# Mutations in a minibinder against a bacterial DNA-deoxyinosine glycosylase

The chosen site on bacterial DNA-deoxyinosine glycosylase poses a mixed chemical problem. Nonpolar side chains lie beside a proline-rich loop with exposed backbone groups, and an acidic residue sits nearby. A binder has to cover the greasy surface while accommodating its polar surroundings. No experiment informs this account: all structures and binding effects are computed predictions.

Target sequence: MEVVQHPLQPIYNKESSVLILGTMPSPASREAGFYYAHPQNRFWRVLAGLFDESVPQTIDERTAFALRHHIALWDVLASCEIAGASDASIANPLPNNLAVVFDNAPIRCVFTTGKKAAQLYQCFDAPLYPNVTHKALPSTSSANAAMSLDDLVEAYQAILRELM

Starting binder, 88 residues: QRSRRERRRNRRELRRLRRELERLYERLQRIFRILWRLFQREEEREERGEGPDEDEDELEEQYKQQYQQLQKRYVRARKRLKRLARQQ

This is the structural model for those sequences.
């Protein structure tokens, strides 16, 4: 078990209308300094598939990709105790203050990635922000072996519907 | 003159509301950690086939009530903050 402080700034601008939240960046993402950076994580391939674009590779490309499509990125937790990348091991969760994003971007819908992020958002954030729509999405981690890339792209279509 | 006085009053009110929201948020975070720990302990007992813990259930109910009251205050204060900010 390790105590982890969220090391990344939220990604957003005044055009962001959708916010995507995981729980806490994986060790690989923390080491790389950006969201969903593990080579096996399918997140960027899923988003590229949604928009029919090339998969962004660098931090700058991924930042521009998200912002161009009006997508904000953060996570539900500011700190916690966790073993590796195991969401099931999360203890002592301390939520991020999502008002930082909600007060500075016109977020209409929050998407959580994975079961733990959805649970934490529903328990803590949803009652505090009753006017914000929440939709749960499956994890893009390779640990979610039940879903193929195509399955994930289909599930993530909900993002496009909220952007329209 | 009156417009300037009104703007000064509104700025003071906004500052007060932001501080109140910050205090409420910190209290909500702390109680959330306690409730989460109690939920996890309950889940662990169920996995072991153990029955409920009456002392922890009582504590959980006390924190839930406090948490719900703070949630209502937070939502109300936040609505007021947004309304006042639009008036600027």
């Amino acid at each position: 078990m390790e105590v982890v402080q969220h090391p990344l700034q939220p990604i957003y601008n005044k055009e962001s209308s959708v916010l995507i939240l995981g729980t806490m960046p994986s060790p690989a993402s923390r080491e790389a300094g950006f969201y969903y950076a593990h080579p096996q994580n399918r997140f960027w391939r899923v988003l590229a598939g949604l928009f029919d674009e090339s998969v962004p590779q660098t931090i700058d490309e991924r930042t521009a990709f998200a912002l161009r499509h009006h997508i904000a990125l953060w996570d539900v937790l500011a700190s916690c105790e966790i073993a590796g990348a195991s969401d099931a091991s999360i203890a002592n969760p301390l939520p991020n203050n999502l008002a930082v994003v909600f007060d500075n971007a016109p977020i209409r819908c929050v998407f959580t990635t994975g079961k733990k992020a959805a649970q934490l958002y529903q328990c803590f954030d949803a009652p505090l922000y009753p006017n914000v729509t929440h939709k749960a999405l499956p994890s893009t981690s390779s640990a979610n072996a039940a879903m193929s890339l195509d399955d994930l792209v289909e599930a993530y279509q909900a993002i496009l519907r909220e952007l329209m | 003159q009156r417009s300037r006085r009104e703007r000064r009053r509104n700025r003071r009110e906004l500052r007060r509301l932001r501080r109140e929201l910050e205090r409420l948020y910190e209290r909500l975070q702390r109680i959330f950690r306690i409730l989460w720990r109690l939920f996890q302990r309950e889940e662990e007992r169920e996995e072991r086939g153990e029955g409920p813990d009456e002392d922890e259930d009582e504590l959980e109910e006390q924190y839930k009530q406090q948490y719900q009251q703070l949630q209502k205050r937070y939502v109300r204060a936040r609505k007021r903050l947004k309304r006042l900010a639009r008036q600027q």

The binder's first helix faces the target loop around P95 and the helical surface around F124. Its second helix meets target L128, Y129 and D103. Each candidate is made from the working design, the best so far, and replaces it only by ranking higher.

## Y25->R and R78->F

With Y25->R and R78->F, the candidate ranks far lower. Binder Y25, in the first helix, normally rests against target N97 and F124 and hydrogen-bonds to the backbone of P95, N96 and N97. Binder R78, in the second, forms a salt bridge with target D103. The candidate has no reliable modelled placement. Putting charge beside a nonpolar patch and removing it beside an acid could both contribute.

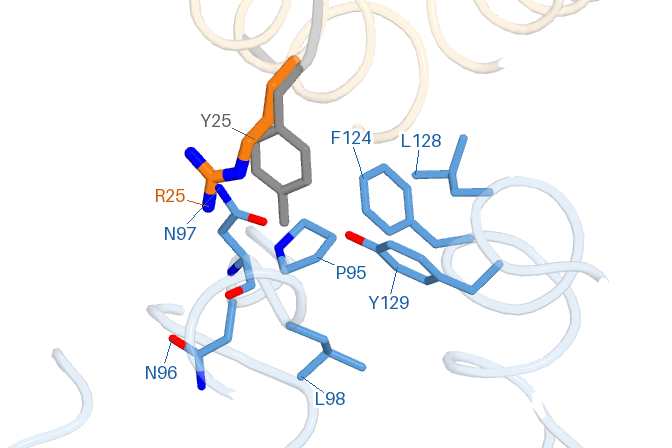
Y25->R overlaid on the earlier design's pose near target P95, N97 and F124, with the old side chain gray, the new one orange and target residues blue. These views use one predicted model apiece and draw its polar contacts as dashes; the text goes by what most predictions agree on, which may be fewer bonds.

## Q29->I and F32->I

Predicted affinity decreases with Q29->I and F32->I, both in the first helix. I29 still touches target L94 but cannot make glutamine's hydrogen bond to the P95 backbone. I32 keeps target P95 and F124 while losing P93, L120 and C123. The binder repositions, and its Y25 loses backbone bonds. Short, branched side chains may lack the reach needed here, though the two effects cannot be separated.

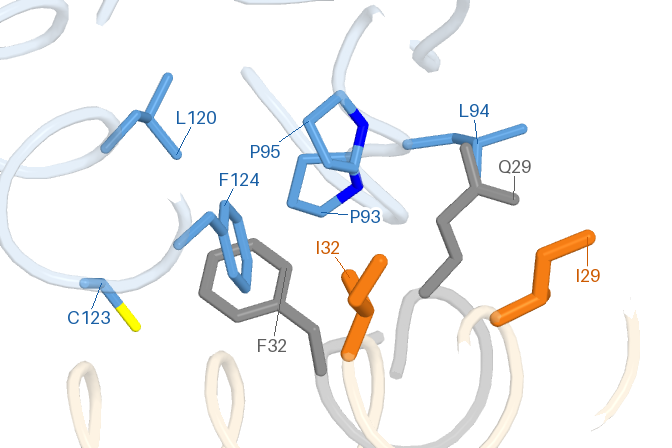
Q29->I and F32->I with target L94, P95, L120 and F124.

## K82->R

K82->R leaves the ranking essentially unchanged. This second-helix lysine has no lasting contact with the target, whereas arginine forms a salt bridge to target D103. Binder R78 already pairs with that acid, so another partner may add little. The working design keeps K82.

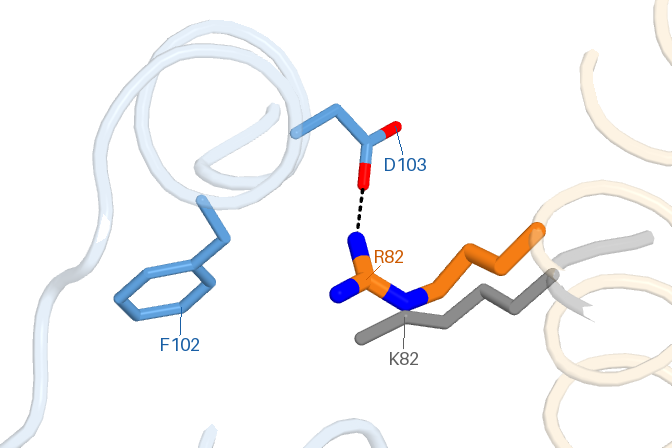
K82->R beside target F102 and D103.

## E43->N and K72->R

The candidate carrying E43->N in the first helix and K72->R in the second ranks higher and becomes the working design. Neither position consistently touches the target before or after mutation. The contacts therefore do not explain the gain, and neither mutation can be credited alone.

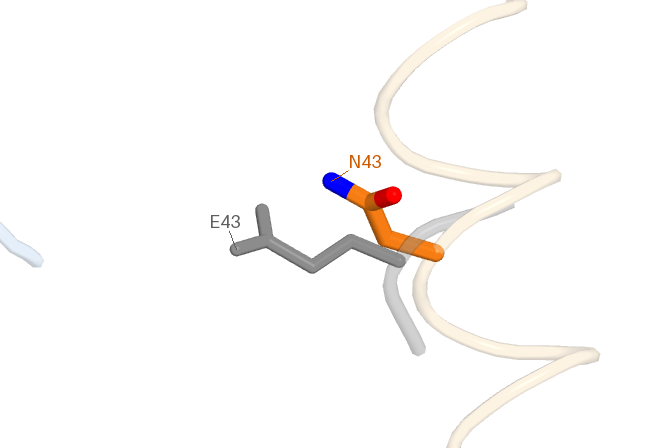
E43->N, with no target residue close enough to draw.

## L28->M and R78->F

Combining L28->M with R78->F causes a large decrease in predicted affinity. Binder L28 had been nestled against target F124 and L128, and R78 paired with target D103. No dependable complex emerges for the mutant. R78->F appears in both candidates with this behaviour, which casts suspicion on the missing salt bridge without isolating it.

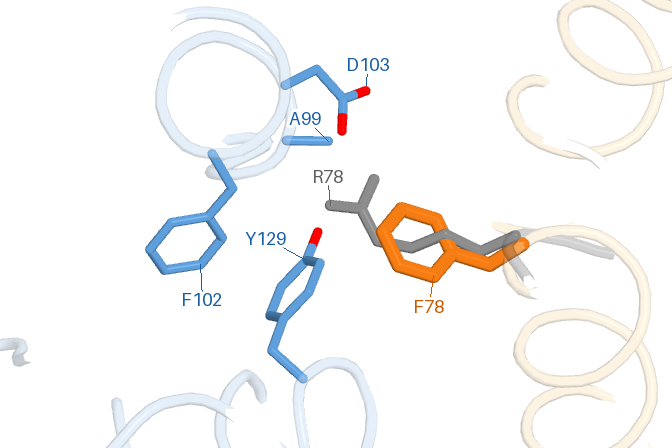
R78->F overlaid on the earlier design's pose near target D103 and Y129.

## Y25->W and Q29->M

Y25->W together with Q29->M ranks lower. W25 covers target N96, N97 and F124, while M29 keeps L94 and reaches F124. Neither retains its predecessor's hydrogen bonds to the target loop. Binder R33 and Y74 also lose bonds, to target P93 and Y129 respectively. The added nonpolar bulk apparently fails to compensate.

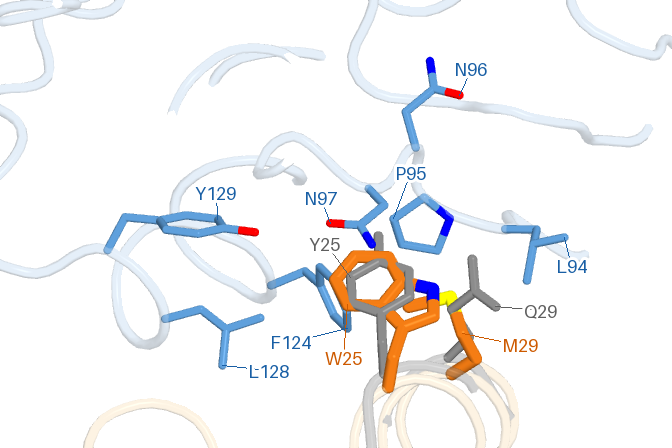
Y25->W and Q29->M with target L94, P95, N97 and F124.

## Q71->H

Predicted affinity decreases sharply on introducing Q71->H. In the second helix, glutamine touches target L128, and histidine adds P127. However, binder Y25 and R33 lose their hydrogen bonds to the backbone of target P95 and P93. The rigid ring may disturb how the first helix sits, although these changes hardly account for so large a drop.

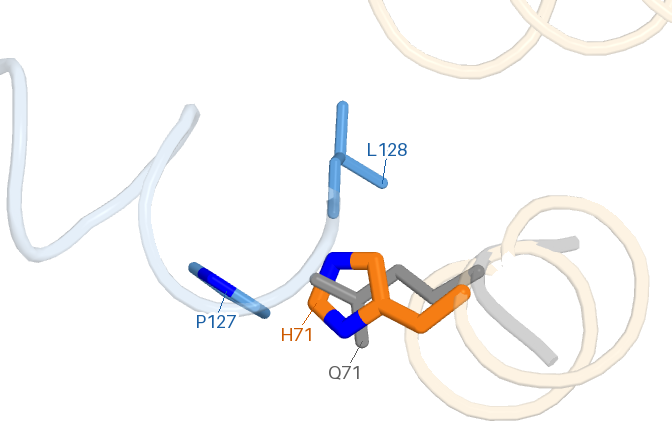
Q71->H beside target P127 and L128.

## Y74->E

The Y74->E candidate ranks far below the working design. This second-helix tyrosine lies against target L128 and Y129 and hydrogen-bonds to the latter. With glutamate, the binder's placement becomes uncertain. A carboxylate is probably a poor substitute for an aromatic ring against these largely nonpolar side chains.

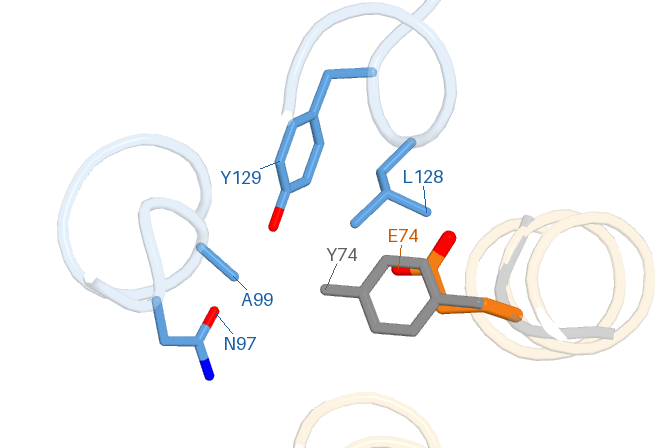
Y74->E overlaid on the earlier design's pose near target L128 and Y129.

## R33->V

R33->V increases predicted affinity and is carried forward. Arginine at this first-helix position hydrogen-bonds to the backbone of target N92 and P93. Valine gives up those bonds but keeps the contacts with N92 and L94. A compact nonpolar group may suit the neighbouring leucine while avoiding the cost of immobilizing and partly dehydrating a long, charged side chain.

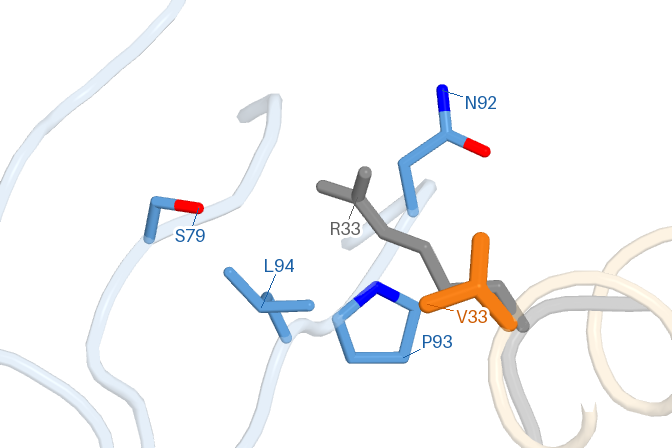
R33->V with target N92, P93 and L94.

## R78->K

Although it conserves charge, R78->K ranks much lower. Lysine preserves the salt bridge to target D103 but loses arginine's contact with Y129. Binder Y74 and V75 also lose packing against target Y129 and P130, respectively. Charge alone is thus insufficient in the model: arginine's flat guanidinium group may help seat the second helix against the tyrosine.

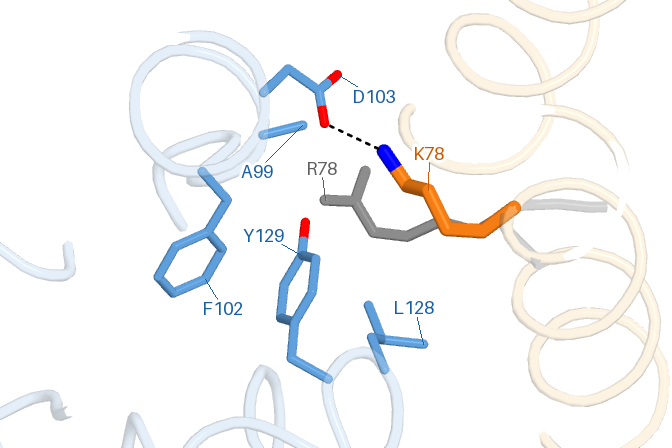
R78->K with target D103 and Y129.

## Q29->N and L35->A

A large decrease in predicted affinity follows Q29->N and L35->A. The shorter N29 touches target L94 but no longer bonds to the P95 backbone. A35 meets target F124, although the original leucine had no persistent target contact. The binder settles differently, and its Y25 loses F124 and the backbone bonds to N96 and N97. Shortening either side chain could prompt this rearrangement.

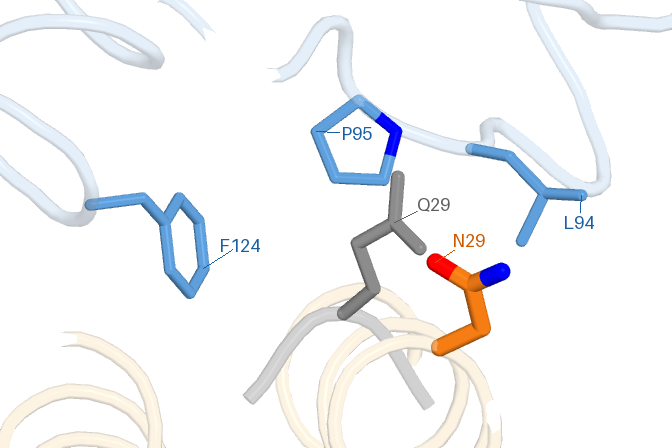
Q29->N with target L94, P95 and F124.

## K82->R with N43, R72 and V33 in place

On the updated working design, K82->R again ranks about level and is not adopted. Arginine once more supplies a salt bridge to target D103 that lysine lacks, with no evident benefit.

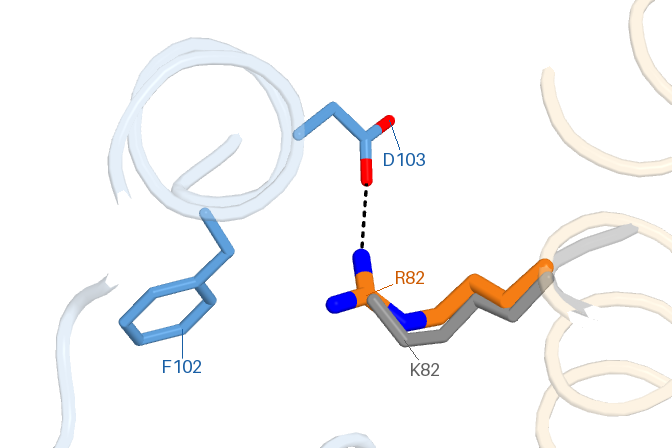
K82->R near target F102 and D103.

## Y25->N and W36->F

Pairing Y25->N with W36->F lowers the rank. N25 loses tyrosine's hold on the target loop and F124. Further along the first helix, F36 keeps target P93 and L120, loses Q119, and gains I90 and K116. The binder moves, separating its L28 from target F124 and L128. Losing the ring at position 25 is a plausible cause, but the smaller ring at 36 may share responsibility.

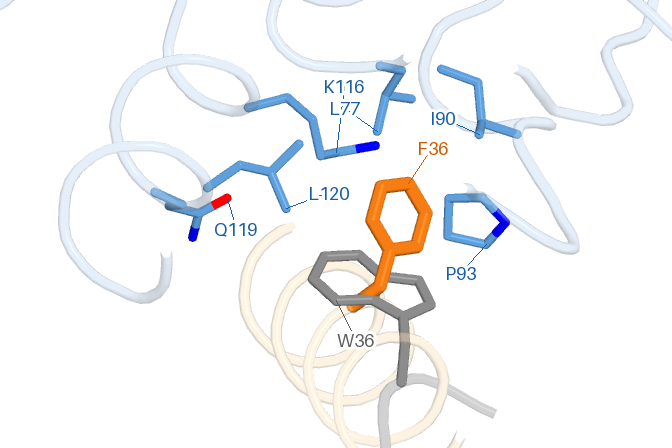
W36->F with target I90, P93, K116, Q119 and L120.

## F32->Q

Predicted affinity decreases with F32->Q alone. The phenylalanine spans target P95, L120, C123 and F124. Glutamine gains a hydrogen bond to the C123 backbone but lets go of P95 and L120, and binder Y25 loses part of its grip. Together with the isoleucine candidate, this suggests that the patch favors a broad nonpolar ring.

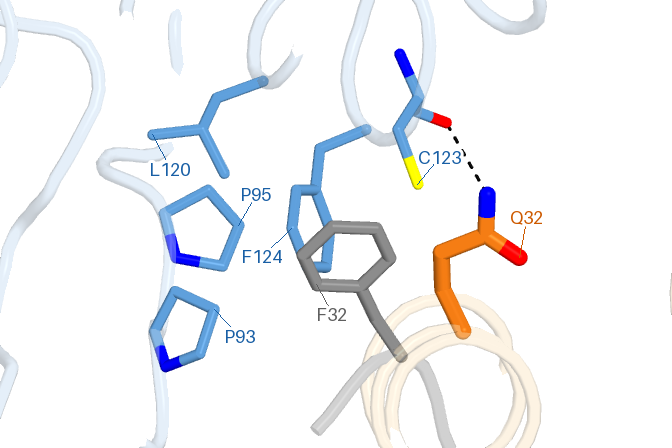
F32->Q with target P95, L120, C123 and F124.

## Q40->E

Q40->E makes no appreciable difference to predicted affinity, so Q40 stays. This first-helix glutamine hydrogen-bonds to the backbone of target I90, whereas glutamate only grazes that residue. The bond seems to contribute little at this edge of the interface.

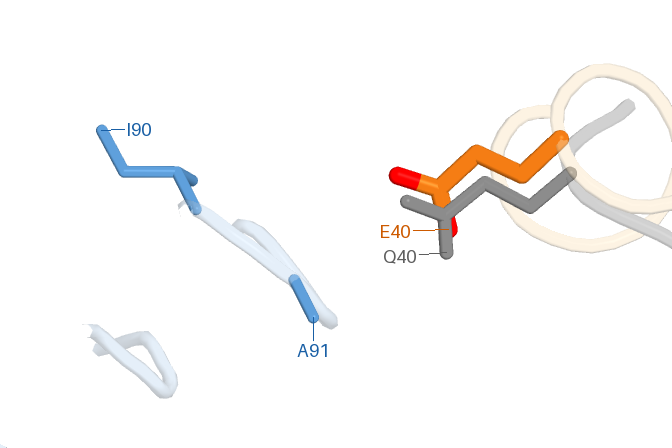
Q40->E beside target I90 and A91.

## Y25->F and Q29->R

With Y25->F and Q29->R, the candidate ranks higher and becomes the working design. Lacking the hydroxyl, F25 makes no backbone hydrogen bonds, yet its ring lies against target N96, N97 and F124. R29 preserves the L94 contact and the P95 backbone bond, and adds packing against P95 and F124. Arginine may offer both the reach and the hydrogen-bond donor that isoleucine, methionine and asparagine do not combine. The gain belongs to the pair, since neither mutation is tested alone.

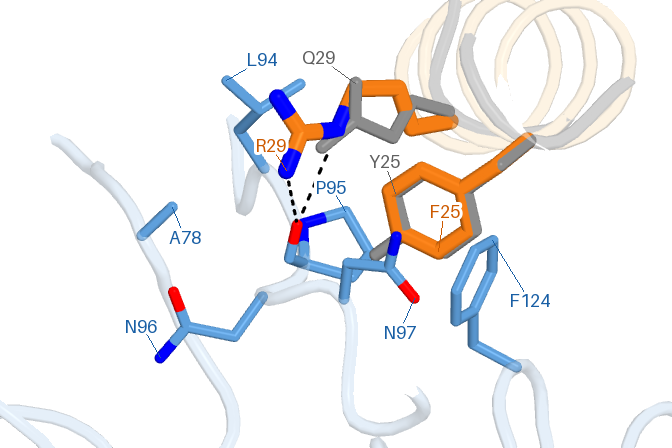
Y25->F and Q29->R with target L94, P95, N96, N97 and F124.

## The resulting design

The best design overall carries Y25->F, Q29->R, R33->V, E43->N and K72->R. It ranks far higher than the starting binder, and its interface is predicted with confidence.

Final sequence: QRSRRERRRNRRELRRLRRELERLFERLRRIFVILWRLFQRENEREERGEGPDEDEDELEEQYKQQYQQLQRRYVRARKRLKRLARQQ

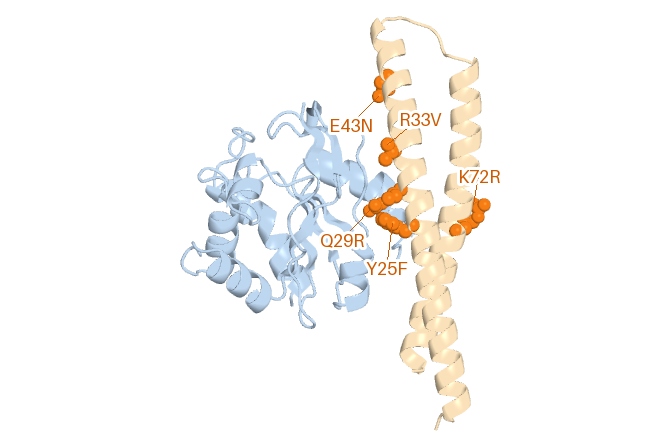
The final complex, with the target pale blue, the binder pale orange and side chains that differ from the start as orange spheres.

## What the predictions favor at this site

On the binder's first helix, the predictions favor a nonpolar cluster: F25, L28 and F32 around target F124, with W36 covering target P93, Q119 and L120. Position 25 appears to suit a six-membered ring, with the hydroxyl dispensable at least alongside R29. Position 29 seems to need a long side chain that bonds to the target's P95 backbone, while a compact valine suits position 33. Evidence for positions 25, 28, 29 and 36 comes only from paired mutations.

On the second helix, the predictions favor glutamine at 71 and tyrosine at 74 against target L128, with arginine at 78 engaging both target D103 and Y129.

Substitutions to avoid include glutamine at 32, histidine at 71, glutamate at 74 and lysine at 78. Peripheral polar contacts from positions 40 and 82 matter little in these models, and a new salt bridge or hydrogen bond does not by itself increase predicted affinity.